The starting design is a 63-residue minibinder that lays its second and third helices against a mostly helical face of a bacterial DUF3368 domain-containing protein.

Target: MVVVFDSSPWIFLSKLGLIEQAIGLFDKVFLPSSVEDEIFVRRDEAFDALRKLQTTQRIEVVSAKSSRLVNALGRRLGRGESEAIVIALEKDADVVVLDDHTARSEAMRLGLQVKGTLGIIRRLKELGEFEGDLRELYGRLREIGFRVKEKLFWQIFSE

Starting binder: QSLIELIKKAYSLAKPFKSEVAIELMLAMMVEYEKNGKLSDSEMKIFKKLFKFLEEKYKKNNQ

Backbone model:
Amino acid sequence: MVVVFDSSPWIFLSKLGLIEQAIGLFDKVFLPSSVEDEIFVRRDEAFDALRKLQTTQRIEVVSAKSSRLVNALGRRLGRGESEAIVIALEKDADVVVLDDHTARSEAMRLGLQVKGTLGIIRRLKELGEFEGDLRELYGRLREIGFRVKEKLFWQIFSE
Amino acid sequence: QSLIELIKKAYSLAKPFKSEVAIELMLAMMVEYEKNGKLSDSEMKIFKKLFKFLEEKYKKNNQ
């Protein structure tokens, strides 16, 4: 299983202390160089996790080879999201992890399999890798600035 | 079929599905082809994947 991460899911999974379990779902993780730049500016849990985990051979920071296609998607999407999508196409990634609604919708229209931060956590829960209380999780998401409507949160986890 | 004709076909396949990102990618590939007479290896790989996806989507909608 090959995955590409955008900055948002990396940041929030790091803040929740779930990033190591999340990357354990996959054999290979690509992180766009533009996403690495966004994470390094933060100097927080996401930065610390990247520095620690980047020394493993499981995680590889890459740049998209086609800057033209990244620029084309950049007309609608952020740079990290655009690069994540182009890398997913270049590397034949099985999943691209994106939280922004527009970025997710556009990636799906290209035939990509898309997951978000909550979709990763749900998968961890299904595998017994996350055993935390869901009401506490919702409270933590609010504390760290992850915006999701409560009704949607419960819908995601009721499946 | 020449590569530019295939890229134009992919563009035409993307339009009825209102796939704006596929349209933008095909337009960017047309510009690259016009400038260089070819696509890069990376863009060729992406084109082949997207063309296959668009053709399959078109066939399903015309059953």

Binder residues V21, L25, M29, I46, L50 and F53 cover a hydrophobic patch formed by target L69, L73, L89 and L110. Around it, salt bridges reach target R68, R75, R76 and D92. All structures and binding changes here are computed predictions, not measurements.

## Mutant 1: E32->R

Q: Is E32->R predicted to improve or spoil binding?

A: It seems to do neither. On helix 2, a salt bridge to target R68 gives way to neighbouring positive charges, suggesting that the bridge is dispensable. The starting design remains the running best.

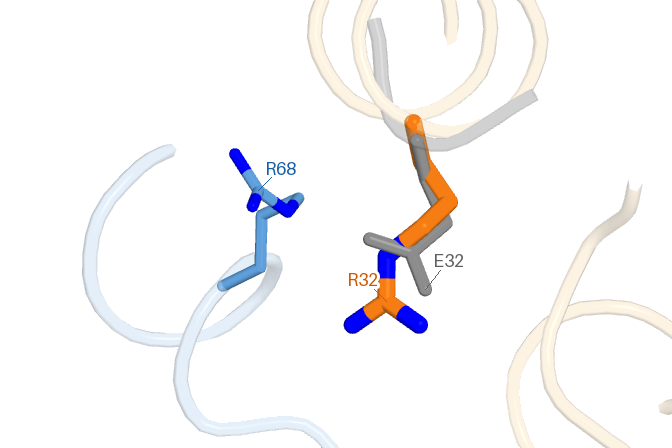
E32->R beside target R68, with the old side chain gray, the new one orange and target residues blue. Each close-up shows one of several predicted models, with close polar atoms joined by dashes; the description keeps to bonds found in a majority of the models.

## Mutant 2: L50->F

Q: Does the L50->F mutant bind more tightly than the running best in the model?

A: No, predicted binding is weaker. Both side chains reach target L110 from helix 3, but binder I46 loses target L69, despite gains elsewhere. The ring may be too bulky here. L50 stays.

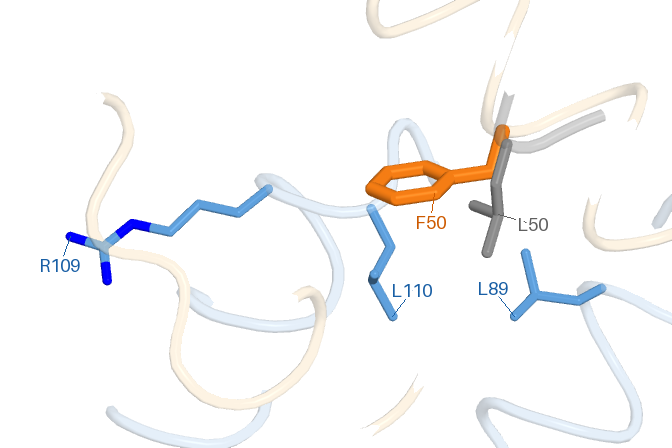
L50->F with target L89, R109 and L110.

## Mutant 3: K18->G

Q: After K18->G, does predicted binding go down?

A: No, it stays level. This loop lysine only grazes target R109. Glycine makes a backbone hydrogen bond there, without evident benefit, and is not kept.

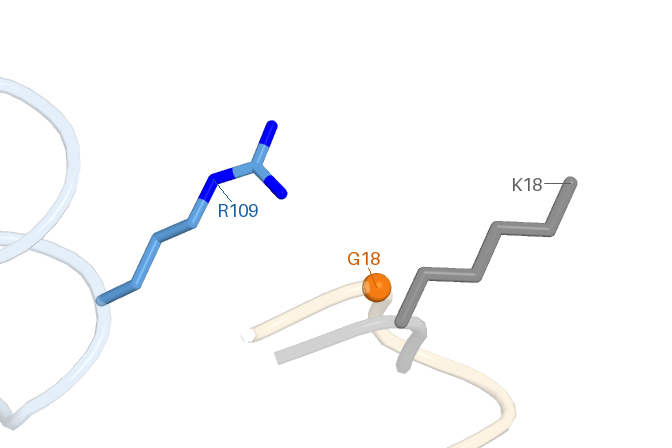
K18->G with target R109.

## Mutant 4: L50->K

Q: Should we expect L50->K to help or harm binding?

A: It greatly harms predicted binding. Leucine rests against target L110, whereas the mutant cannot be placed reliably. Burying a charge among leucines is a plausible cost. L50 stays.

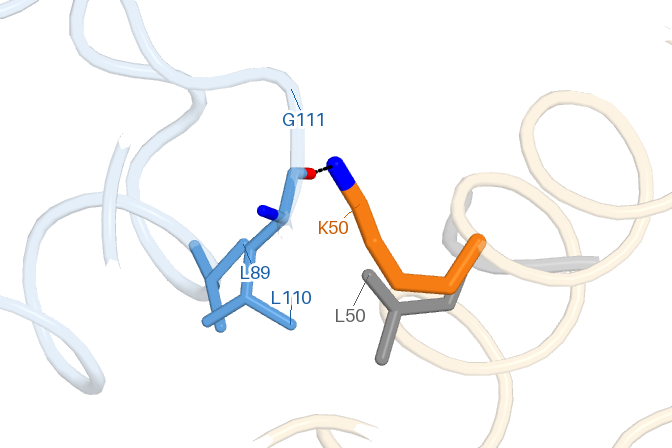
L50->K with target L89, L110 and G111.

## Mutant 5: A22->G

Q: Does A22->G tighten modelled binding?

A: No, it is essentially unchanged. Either residue on helix 2 only brushes target L110. Binder V21 gains contacts with target L77 and E106, to no clear effect. A22 stays.

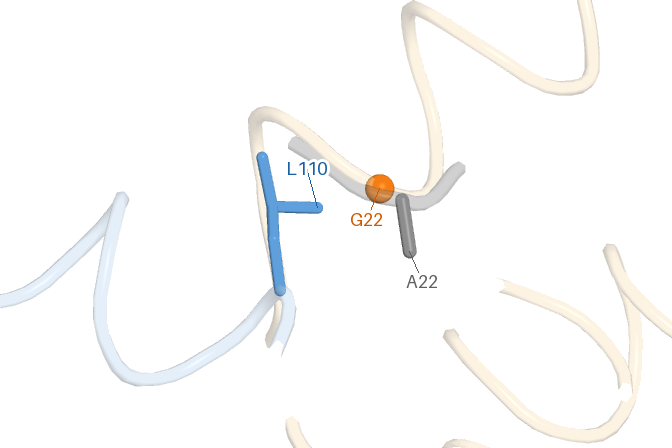
A22->G with target L110.

## Mutant 6: L50->A

Q: Does predicted binding fall after L50->A?

A: Yes, it falls. Alanine loses leucine's contact with target L110 and finds no lasting replacement, probably because it is too short to reach the patch. L50 stays.

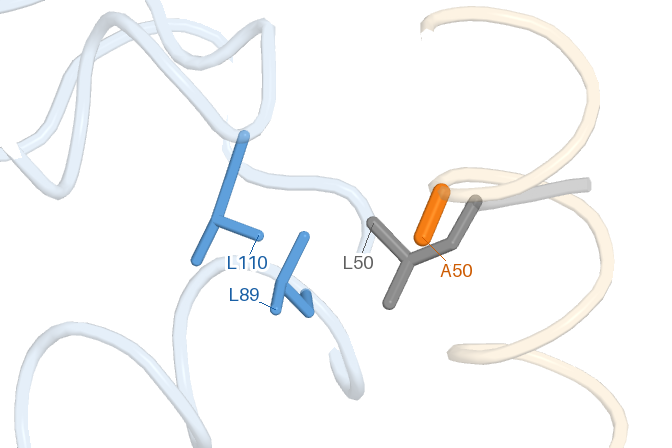
L50->A with target L89 and L110.

## Mutant 7: L25->F

Q: Does L25->F improve or spoil computed binding?

A: Apparently neither. The ring on helix 2 keeps target L69, L73 and L110 and adds A72, while binder E43 loses target L69. The site seems to accept extra bulk without rewarding it. L25 stays.

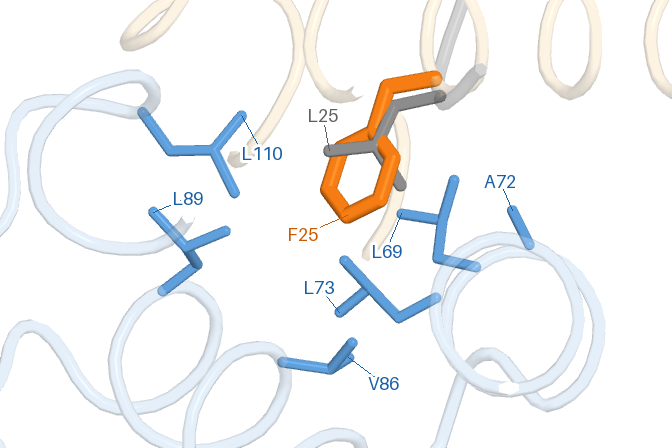
L25->F with target L69, A72, L73, V86, L89 and L110.

## Mutant 8: K45->H

Q: Is the K45->H mutant predicted to bind more tightly than the running best?

A: Yes, it is. On helix 3, lysine hydrogen-bonds to the backbone of target E90 and forms a salt bridge with D92. Histidine instead lies against E90 and hydrogen-bonds to D92, so a compact polar ring may fit this acidic edge better. H45 is carried forward.

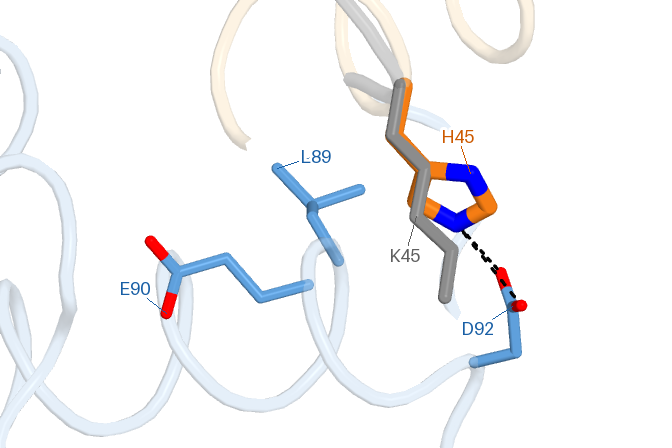
K45->H with target L89, E90 and D92.

## Mutant 9: E24->L

Q: After E24->L, does modelled binding go down?

A: No, it goes up instead. In the running best, this helix 2 glutamate only skims target A72 and R75, and leucine skims those and R76. Binder S19 and V21 gain contacts with target R109 and R76 respectively, while binder A28 and K35 lose theirs with R68. The benefit may therefore be indirect. L24 is carried forward.

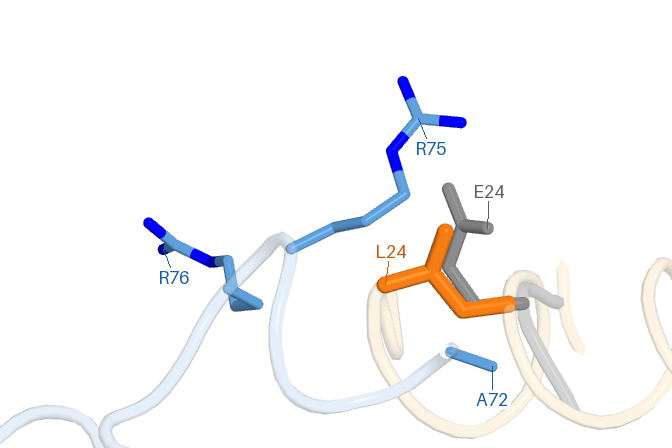
E24->L with target A72, R75 and R76.

## Mutant 10: K18->G

Q: With H45 and L24 in place, does K18->G help or harm predicted binding?

A: It seems to do neither. Both loop residues make only glancing contact with target R109, and a new backbone hydrogen bond from binder A28 to target R68 brings no evident advantage. K18 stays.

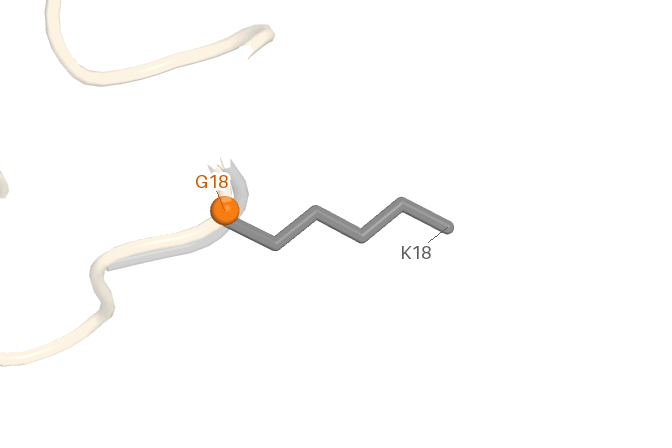
K18->G, with no target residue near enough to draw.

## Mutant 11: L50->K

Q: Does L50->K tighten the modelled binding of the current running best?

A: No, it is far weaker. Lysine trades leucine's packing against target L110 for contact with L89 and a hydrogen bond to the L110 backbone. Binder I46 also loses target L69. The new bond probably cannot repay the cost of taking a charge out of water. L50 stays.

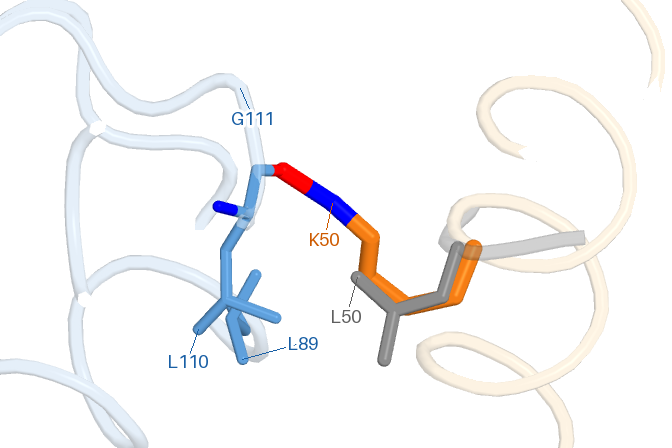
L50->K with target L89, L110 and G111.

## Mutant 12: L25->R and E32->R

Q: Does predicted binding drop after L25->R and E32->R together?

A: Yes, sharply, and the binder shifts position. R25 leaves target L69, L73 and L110 to pair with E106, near the positive R76. R32 loses target R68, and binder E20 loses its bridge to R76. Lost hydrophobic packing is a likely cause, though L25->R is not tested alone. Neither mutation is kept.

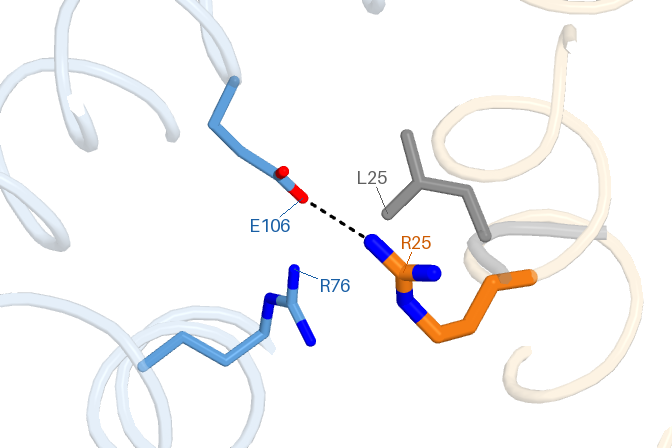
L25->R with target R76 and E106, the old binder overlaid on the new pose.

## Mutant 13: V21->A and E43->Q

Q: Are V21->A and E43->Q together expected to improve or spoil binding?

A: They improve predicted binding. On helix 2, A21 gives up target L73 and R76, keeps E106 and L110, and adds a backbone hydrogen bond to E106. On helix 3, Q43 retains the hydrogen bond to target S66 and contact with L69, but loses a salt bridge to R68. Binder L24 and A28 settle against target A72 and R68, suggesting closer seating. Neither mutation can be credited alone, and both are carried forward.

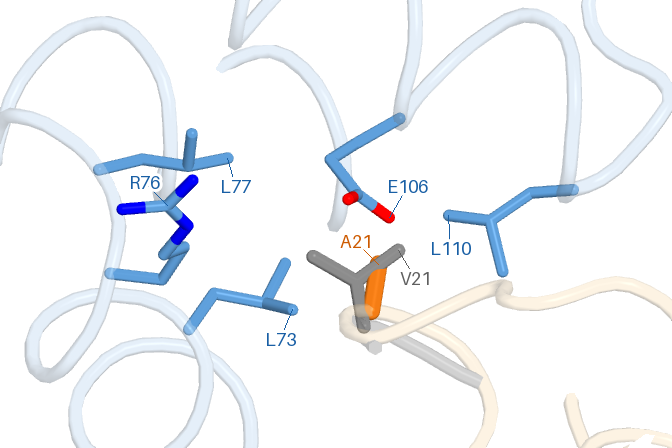
V21->A with target L73, R76, L77, E106 and L110.

## Mutant 14: V31->A and I46->V

Q: Do V31->A and I46->V give tighter computed binding?

A: No, it is essentially unchanged. Position 31 on helix 2 hardly reaches target R68 either way. On helix 3, valine preserves isoleucine's contacts with target L69, L89 and E90, so it seems large enough. Neither mutation is kept.

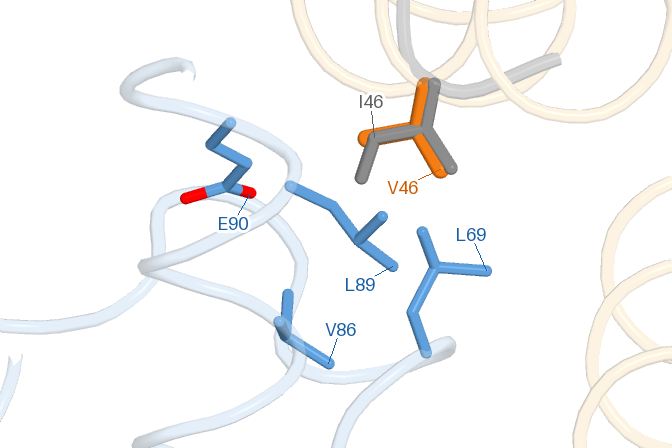
I46->V with target L69, V86, L89 and E90.

## Mutant 15: F53->E

Q: After F53->E, does predicted binding go down?

A: Yes, steeply. The helix 3 phenylalanine covers target R109, L110 and G111, while the mutant has no trustworthy placement. Glutamate presumably cannot replace that broad nonpolar face, even near an arginine. F53 stays.

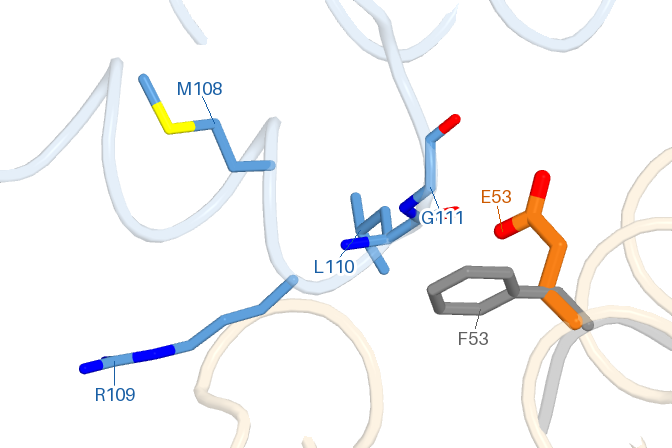
F53->E overlaid on the earlier design's pose, with target M108, R109, L110 and G111.

## Mutant 16: F17->L and L25->I

Q: Do F17->L and L25->I help or harm modelled binding?

A: Apparently neither. Position 17 on helix 1 loses only a faint contact with target R109. Binder I25 lets go of target L69 but holds L73 and L110, which may suffice. Neither mutation is kept.

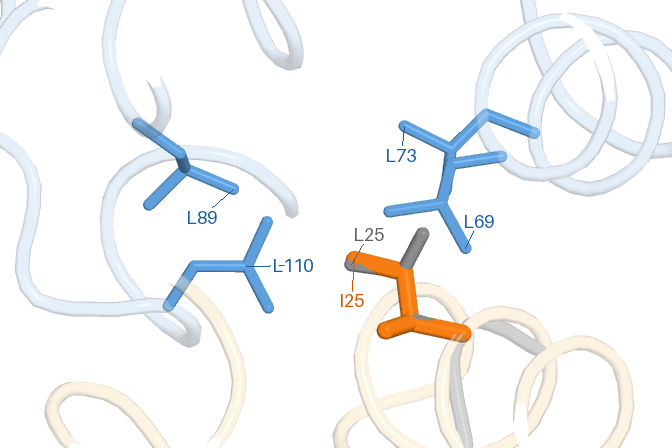
L25->I with target L69, L73, L89 and L110.

## Mutant 17: K35->E

Q: Is the K35->E mutant expected to bind more tightly than the running best?

A: No, predicted binding is about the same. On helix 2, a like-charge pairing with target R68 becomes a salt bridge. Surrounding water may dampen both interactions. K35 stays.

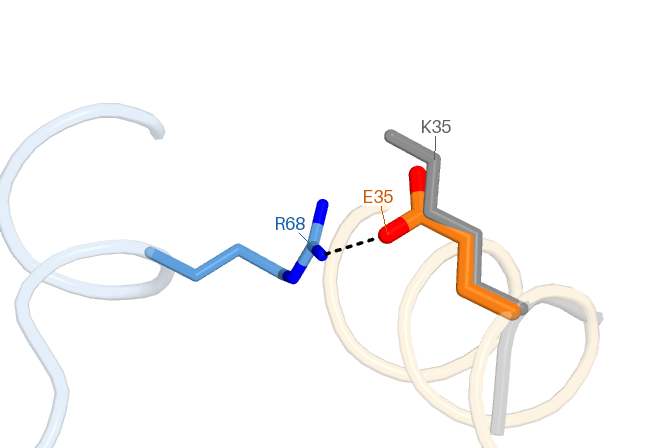
K35->E with target R68.

## The overall best

The best design is mutant 13, carrying V21->A, E24->L, E43->Q and K45->H. Its interface is confidently modelled, and its predicted binding is far better than the starting design's.

Final binder: QSLIELIKKAYSLAKPFKSEAAILLMLAMMVEYEKNGKLSDSQMHIFKKLFKFLEEKYKKNNQ

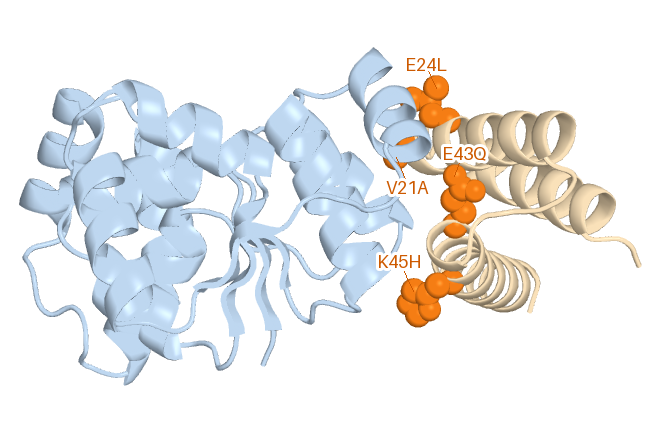
The final complex, with the target pale blue, the binder pale orange and side chains changed from the start as orange spheres.

## What this target wants

The predictions favor a hydrophobic cover over target L69, L73, L89 and L110. At binder position 50, leucine outperforms the smaller, larger and charged alternatives tried, and position 53 prefers phenylalanine to glutamate. Position 25 accepts leucine or phenylalanine, and paired mutations suggest that isoleucine at 25 and valine at 46 are tolerated.

Around this core, the predictions favor histidine at 45 beside target E90 and D92, leucine at 24 near target A72, and alanine at 21 together with glutamine at 43.

They argue against charges at 50 and 53, and probably at 25. Adjusting charge pairs with target R68 from positions 32 or 35 offers no predicted gain.